# Designing a nanobody against the methyltransferase RsmD

The target is RsmD from a bacterium of the FCB group, an enzyme that methylates a guanine in 16S ribosomal RNA. The site is a patch of loops, helices and strands that mixes nonpolar side chains with charges and exposed backbone.

Target sequence: MRIITGALKGRVVPFDNQAFGNAATTSGRAKEAAFTMMGADLSGLSFLDLFACSGQIGLEAFSRGAEVLMCETERHRYEFIASIIQKWDLGDRICVHHGSAEKLLLSLSTEGTVFDIIFLDPPYHVQVDDRPLVEKVFSELDQSTILSNDTTVMVQHAHSVVLPRSGQNLVMVKRKQYGDTVFSAYKPSSKYDLDFNR

Starting nanobody: QVQLVESGGGLVQPGGSLRLSCAASGFTISDYHMSWVRQAPGEGFEWVSSIGYNGNTADGDSAKGRFTTSRDDAKNTLYLQMSNLQPEDTGVYYCATVLQKRILDNEKSWGQGTQVTVSS

Folding the sequences together gives this model.
Amino acid sequence: MRIITGALKGRVVPFDNQAFGNAATTSGRAKEAAFTMMGADLSGLSFLDLFACSGQIGLEAFSRGAEVLMCETERHRYEFIASIIQKWDLGDRICVHHGSAEKLLLSLSTEGTVFDIIFLDPPYHVQVDDRPLVEKVFSELDQSTILSNDTTVMVQHAHSVVLPRSGQNLVMVKRKQYGDTVFSAYKPSSKYDLDFNR
Amino acid sequence: QVQLVESGGGLVQPGGSLRLSCAASGFTISDYHMSWVRQAPGEGFEWVSSIGYNGNTADGDSAKGRFTTSRDDAKNTLYLQMSNLQPEDTGVYYCATVLQKRILDNEKSWGQGTQVTVSS
Repeated sequence: MRIITGALKGRVVPFDNQAFGNAATTSGRAKEAAFTMMGADLSGLSFLDLFACSGQIGLEAFSRGAEVLMCETERHRYEFIASIIQKWDLGDRICVHHGSAEKLLLSLSTEGTVFDIIFLDPPYHVQVDDRPLVEKVFSELDQSTILSNDTTVMVQHAHSVVLPRSGQNLVMVKRKQYGDTVFSAYKPSSKYDLDFNR
Repeated sequence: QVQLVESGGGLVQPGGSLRLSCAASGFTISDYHMSWVRQAPGEGFEWVSSIGYNGNTADGDSAKGRFTTSRDDAKNTLYLQMSNLQPEDTGVYYCATVLQKRILDNEKSWGQGTQVTVSS
């Protein structure tokens, strides 16, 4: 898949999408739609790609000017992303963490790190207590300490999954569907007293 | 200038309680992520708990069920209510924050710490 916009525009991420389930949901058109919702220029923003898979989302956000942290639990995917960062000589404003999203969220809480944009695209087939993984991860973020009053949480999920309109601290401000994939954008409830109807 | 001042430590018997305070100046604590960290003698730092801008808290394993983190925005003060203290809780307790919004090269601002000693 090709980087669409920014400093890395036109570079090809040579990832085998057929071998990795979640990568199949990050088509070029879906990625373009997600970034239309998040913005074309992310300069000066911090970006968390919590389920990086191929690194397509995190690399695109970096190309658009963000400082990026990616998380990937599968060792070979992690090593692939790390090799791209090194091969492309991307410097130290982009990195990938090898581990579970849950353990990374705890570590970020201990370090006091907050993010401007958090992207979630957990694998659609994974269930926890008979619920899609995305529901569990959204609840953990909603209750976490890594949000700021300006954070946007972008959730990519299957159409069949119904996420809440609001959690304790987050409220859905935008929802767009592209085939079987839905992008749901959330912002902090205390900040969303402005009218974001669309 | 940013300053964090911890207080409320002391000597307590096992099973006892203490309330630690962290008075902040030079910034508004309710705008930032704040944390409690402790250091036992001869050991590294251990994260105890955190509180986010929205009042959400996260607790380390050692604090869960026994310690409560809160803040008083009017006094610009962070609190740690500790209960059922055990000798393993002995150490210096610090409050800390990160004032910059960066993923890398974040520099923590620390207080001087307050000593908690739990012994019979």

Residues are numbered sequentially along each chain, without an antibody numbering scheme. At the start, the nanobody's His33 (CDR1), Trp47 (framework) and Ser50 (CDR2) gather around the target helix that carries Ser109. Further along, CDR2 follows the target from Asp142 to Asn149, while CDR3 reaches the target's Glu67 and Arg93.

All structures and outcomes here come from computation, and none has been confirmed by experiment. Each mutant is made from, and compared with, the best design so far, called the incumbent.

1. Q: What does R102Y do in CDR3? A: The mutant ranks worse. Arg102 lies close to the target's Arg93, so removing a positive charge might seem helpful, yet with tyrosine the nanobody cannot be placed reliably. The contacts do not explain why, and arginine stays.

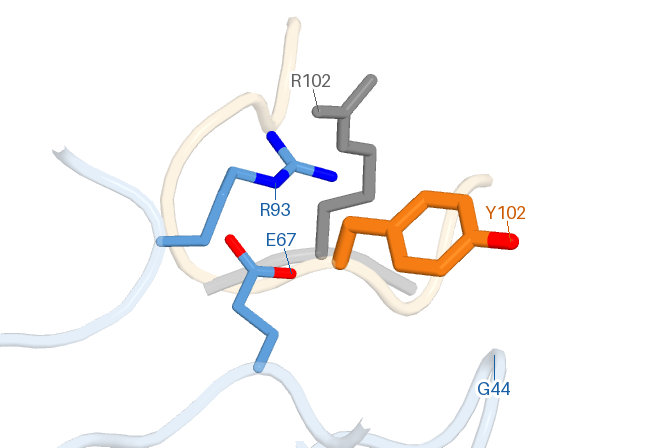
R102Y near target Glu67 and Arg93, with the old side chain in gray, the new one in orange and target residues in blue. The close-ups each come from a single predicted structure, whose polar contacts are dashed; the text follows the consensus of the predictions, so the two can differ.

2. Q: How does N54L fare in CDR2? A: It ranks about the same. Asn54 only grazes the target's Asn169, whereas leucine rests against Leu147, Asn169 and Pro188. Meanwhile, the binder's Asn56 trades a hydrogen bond to the Asp142 backbone for one to the Gln143 backbone and stops packing against Gln143. Gains and losses may cancel, and the starting design remains the incumbent.

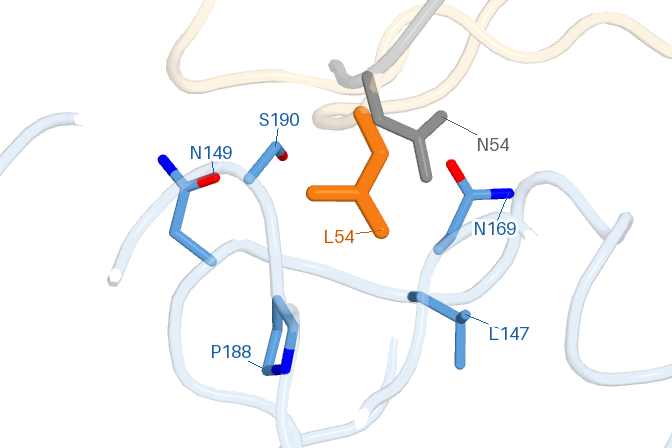
N54L with target Leu147, Asn169 and Pro188.

3. Q: What follows from N56I, in the same loop? A: Predicted binding is weaker. Asn56 hydrogen-bonds to the target's Asn169 and to the backbone of Asp142 and Ser144. An isoleucine side chain cannot make these bonds, which may be why the complex becomes uncertain. Asparagine is retained.

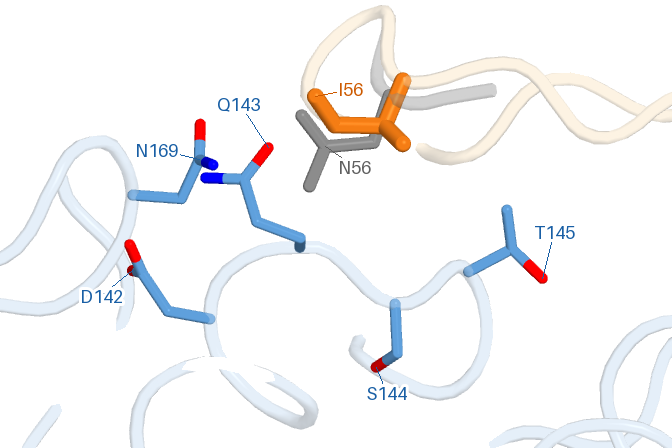
N56I beside target Asp142, Ser144 and Asn169.

4. Q: What happens with Y53P, also in CDR2? A: This mutant ranks far better and becomes the incumbent. Tyrosine lies against the target's Leu147, Ser148 and Asn149, while proline exchanges Asn149 for Val114. Elsewhere, binder Ser30, Val98 and Leu104 gain contacts with target Asn149, Gly112 and Cys95, respectively, although Ile103 leaves target Ser46. The compact, rigid ring probably suits this nonpolar spot and lets the nanobody settle more snugly.

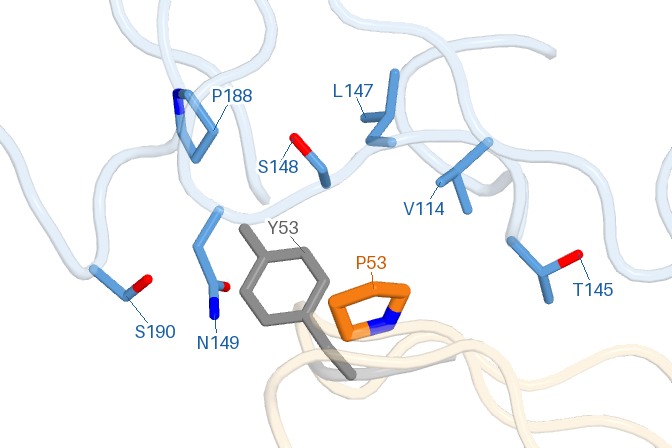
Y53P among target Val114, Leu147, Ser148 and Asn149.

5. Q: With Pro53 in place, how does N56H do? A: It ranks far worse, and no dependable binding arrangement emerges. Histidine can form hydrogen bonds, but its bulkier ring probably cannot reproduce those of Asn56 to the target's backbone and Asn169. Polarity alone seems insufficient here.

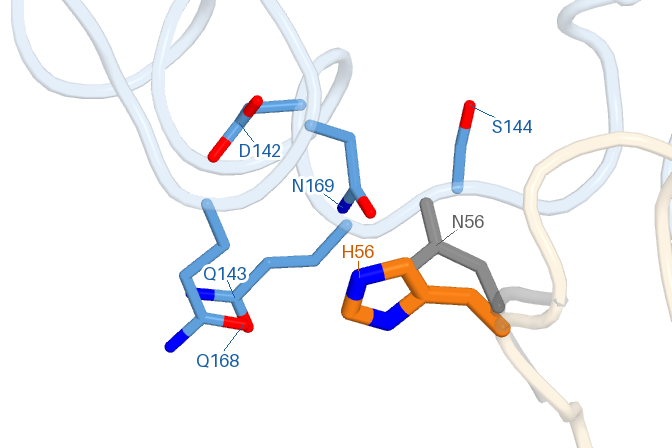
N56H with target Asp142, Gln143, Ser144 and Asn169.

6. Q: What is the effect of I51W in CDR2? A: It is predicted to be tolerated, ranking about level with the incumbent. Ile51 just brushes the target's Thr145, and tryptophan finds no lasting partner. Binder Ser50 and Asn54 gain some packing while Ser30 loses its hydrogen bond. This side chain appears to contribute little to the interface, and the mutation is not kept.

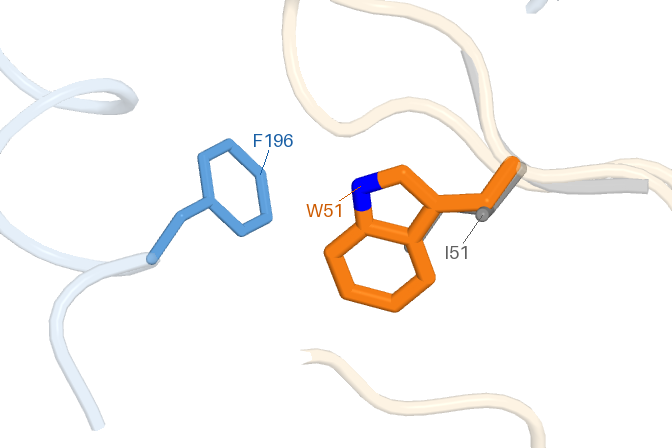
I51W shown with target Phe196.

7. Q: Where does T57P, further along CDR2, rank? A: It ranks far worse, leaving the nanobody's placement in doubt. Thr57 has only marginal contact with the target's Gln143 and Thr145, so lost contacts explain little. Proline restricts the backbone and removes its amide hydrogen, which could disturb the binder's neighboring Asn56.

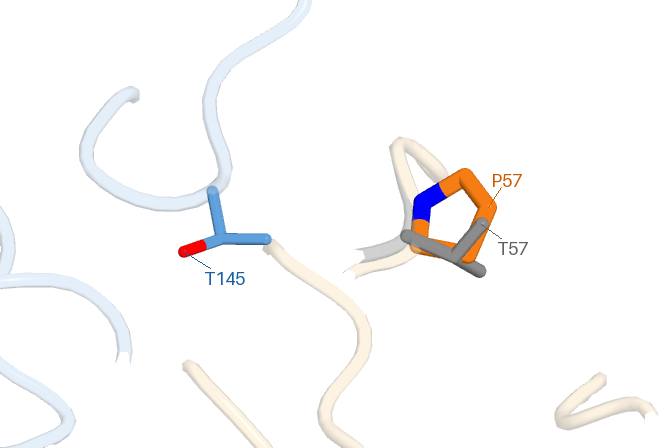
T57P near target Thr145.

8. Q: How does S50N, at the start of CDR2, compare? A: Predicted binding is much weaker. Ser50 hydrogen-bonds to the backbone of the target's Ser109, while the asparagine mutant yields no trustworthy complex. There may be room here for a short hydroxyl group but not a longer amide.

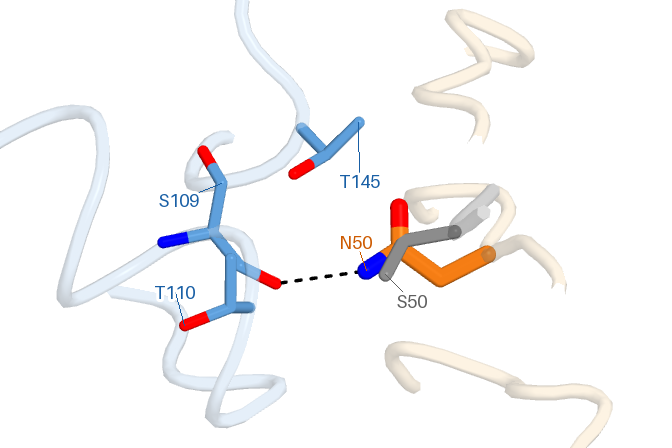
S50N with target Ser109, Thr110 and Thr145.

9. Q: What does N106Y bring to CDR3? A: It is predicted to impair binding. Asn106 skims the target's Thr113, whereas tyrosine forms a hydrogen bond to Glu111. However, the binder's Val98 comes away from target Gly112. Accommodating the large ring may cost more than the new bond returns, and the incumbent stands.

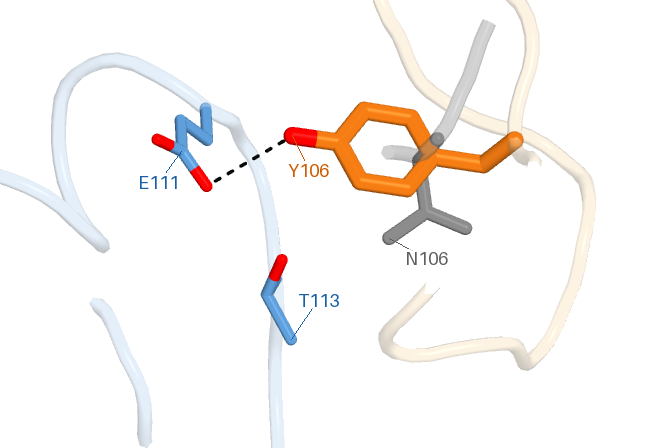
N106Y beside target Glu111 and Thr113.

10. Q: What comes of H33K in CDR1? A: The mutation is predicted to be highly damaging. His33 bridges separate stretches of the target, hydrogen-bonding to the Ser109 backbone and to Thr145 while resting on Gly112 and Thr145. With lysine, the binding mode is unresolved. A flexible, charged chain probably cannot replace a ring that holds its bonding atoms in fixed positions.

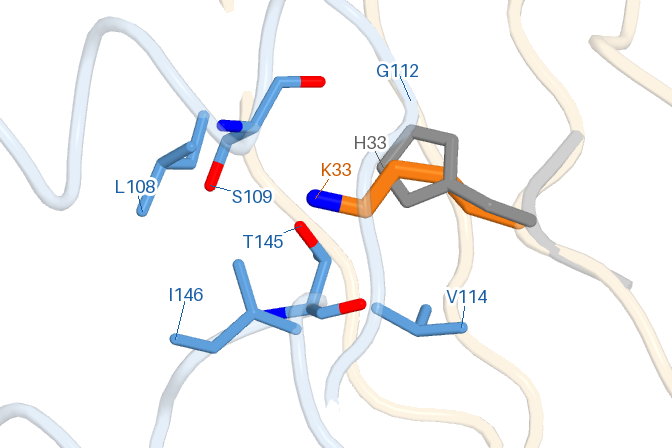
H33K laid onto the earlier design's pose, with target Ser109, Gly112 and Thr145.

11. Q: Back in CDR2, how does P53S perform? A: It ranks far worse, so proline stays. Serine hydrogen-bonds to the backbone of the target's Leu147 but gives up proline's packing against Val114, Leu147 and Ser148. Binder Asn56 and Val98 also lose packing, though Leu104 gains contacts. Taken with tyrosine, this suggests that proline's nonpolar surface or rigidity matters as well as its small size.

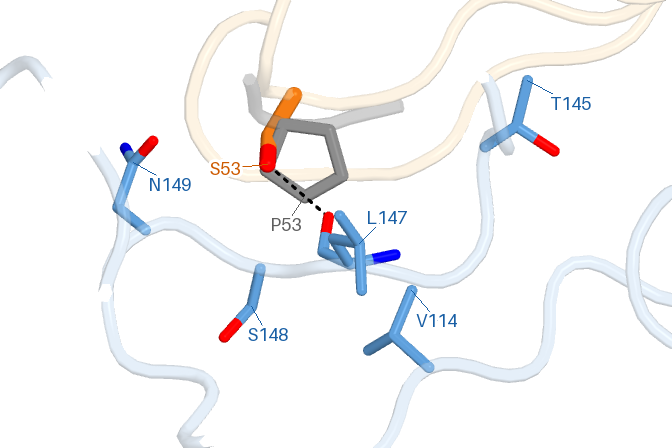
P53S among target Val114, Leu147 and Ser148.

12. Q: What does L104F change in CDR3? A: It is predicted to improve binding, making Y53P/L104F the incumbent. Leucine touches the target's Cys95, while phenylalanine also spreads over Glu67, Val68, Arg93 and Ile94. The binder's Asp105 gains a salt bridge to Arg93, and its Ile103 returns to target Ser46. A flat ring seems to cover this part of the target more fully.

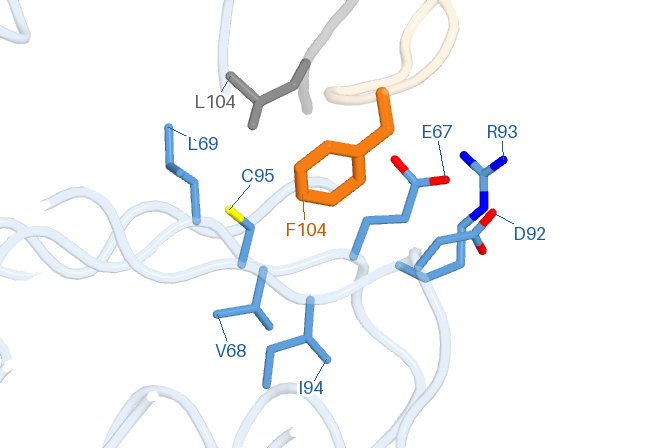
L104F with target Glu67, Val68, Arg93, Ile94 and Cys95.

13. Q: And F104W, at the same position? A: The mutant ranks worse. Tryptophan keeps most of phenylalanine's partners but loses the target's Val68, and the binder's Lys108 loses its hydrogen bond to the target's Thr110 backbone. Nearby like charges move apart, apparently without compensating. The larger ring may push CDR3 out of position.

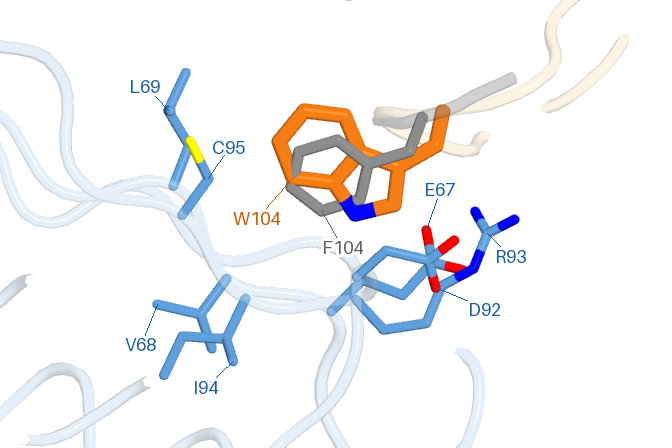
F104W beside target Glu67, Val68, Arg93 and Cys95.

14. Q: What about F104G? A: Predicted binding is far weaker. Glycine makes no consistent contact with the surface that phenylalanine covers, and the salt bridge between binder Asp105 and target Arg93 disappears. Lost packing and a looser loop are both plausible causes. Phe104 stays.

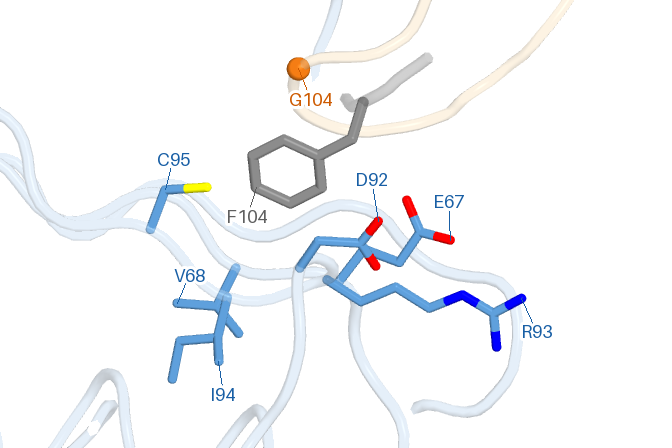
F104G near target Glu67, Arg93, Ile94 and Cys95.

15. Q: How does N54L fare in the Y53P/L104F background? A: It is predicted to be advantageous and joins the incumbent. Asn54 makes only glancing contacts, whereas leucine settles against the target's Leu147, Ser148, Asn149, Asn169 and Pro188. Binder Ser30 loses its backbone hydrogen bond to Asn149, but Asn56 keeps its contacts this time. Neighboring Pro53 may position the leucine better, though its role is not separated from that of Phe104. A neutral mutation can be worth retesting once its surroundings change.

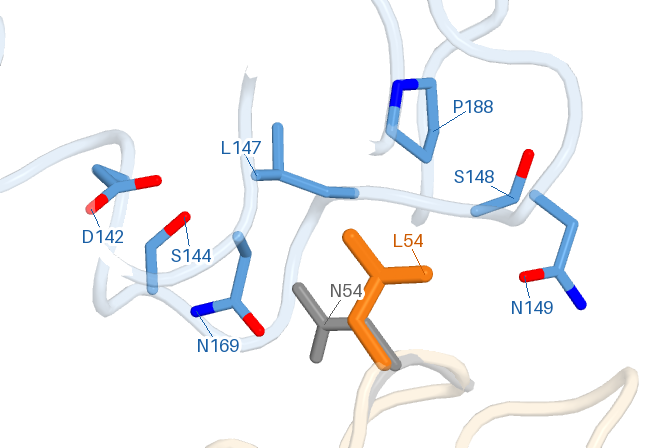
N54L among target Leu147, Ser148, Asn149, Asn169 and Pro188.

16. Q: What does H33R do in CDR1? A: It ranks worse. Arginine keeps the hydrogen bond to the target's Thr145 and bonds to the backbone of Leu108, Glu111 and Gly112 instead of Ser109. However, binder Trp47 loses its packing against target Leu106 and Ser109, and binder Ser50 loses its bond to Ser109. The long side chain seems to make its contacts at its neighbors' expense.

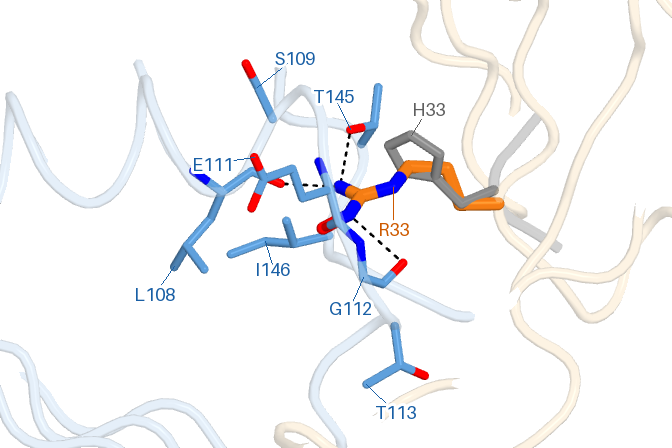
H33R with target Leu108, Ser109, Glu111, Gly112 and Thr145.

The best design overall is Y53P/N54L/L104F, which ranks far better than the start and has a confidently predicted interface.

Final nanobody: QVQLVESGGGLVQPGGSLRLSCAASGFTISDYHMSWVRQAPGEGFEWVSSIGPLGNTADGDSAKGRFTTSRDDAKNTLYLQMSNLQPEDTGVYYCATVLQKRIFDNEKSWGQGTQVTVSS

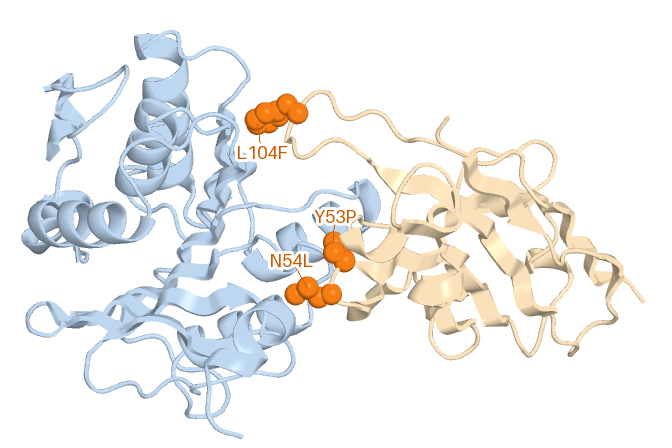
The final complex, with the target in pale blue, the binder in pale orange and the Y53P/N54L/L104F side chains as orange spheres.

Against this target, the predictions favor closely fitted polar anchors flanked by nonpolar packing. The binder's anchors are His33 and Ser50, which bond to the target's backbone at Ser109, and Asn56, which bonds to it at Asp142 and Ser144. Every replacement tried at these positions ranks lower, even the polar ones.

For packing, they favor a compact proline at binder position 53 against target Val114 and Leu147, an adjacent leucine at 54 reaching target Pro188, and phenylalanine at 104 over the target's stretch from Arg93 to Cys95. The binder's Trp47 and Ile103 add packing, and its Lys101 forms salt bridges with target Asp116 and Asp150, as its Asp105 does with Arg93, although no mutant tests these roles.

The predictions argue against enlarging the anchors, and against serine or tyrosine at 53, proline at 57, tyrosine at 102 or 106, and glycine or tryptophan at 104. They favor side chains that fit while preserving their neighbors' contacts over those that add a hydrogen bond at the cost of packing.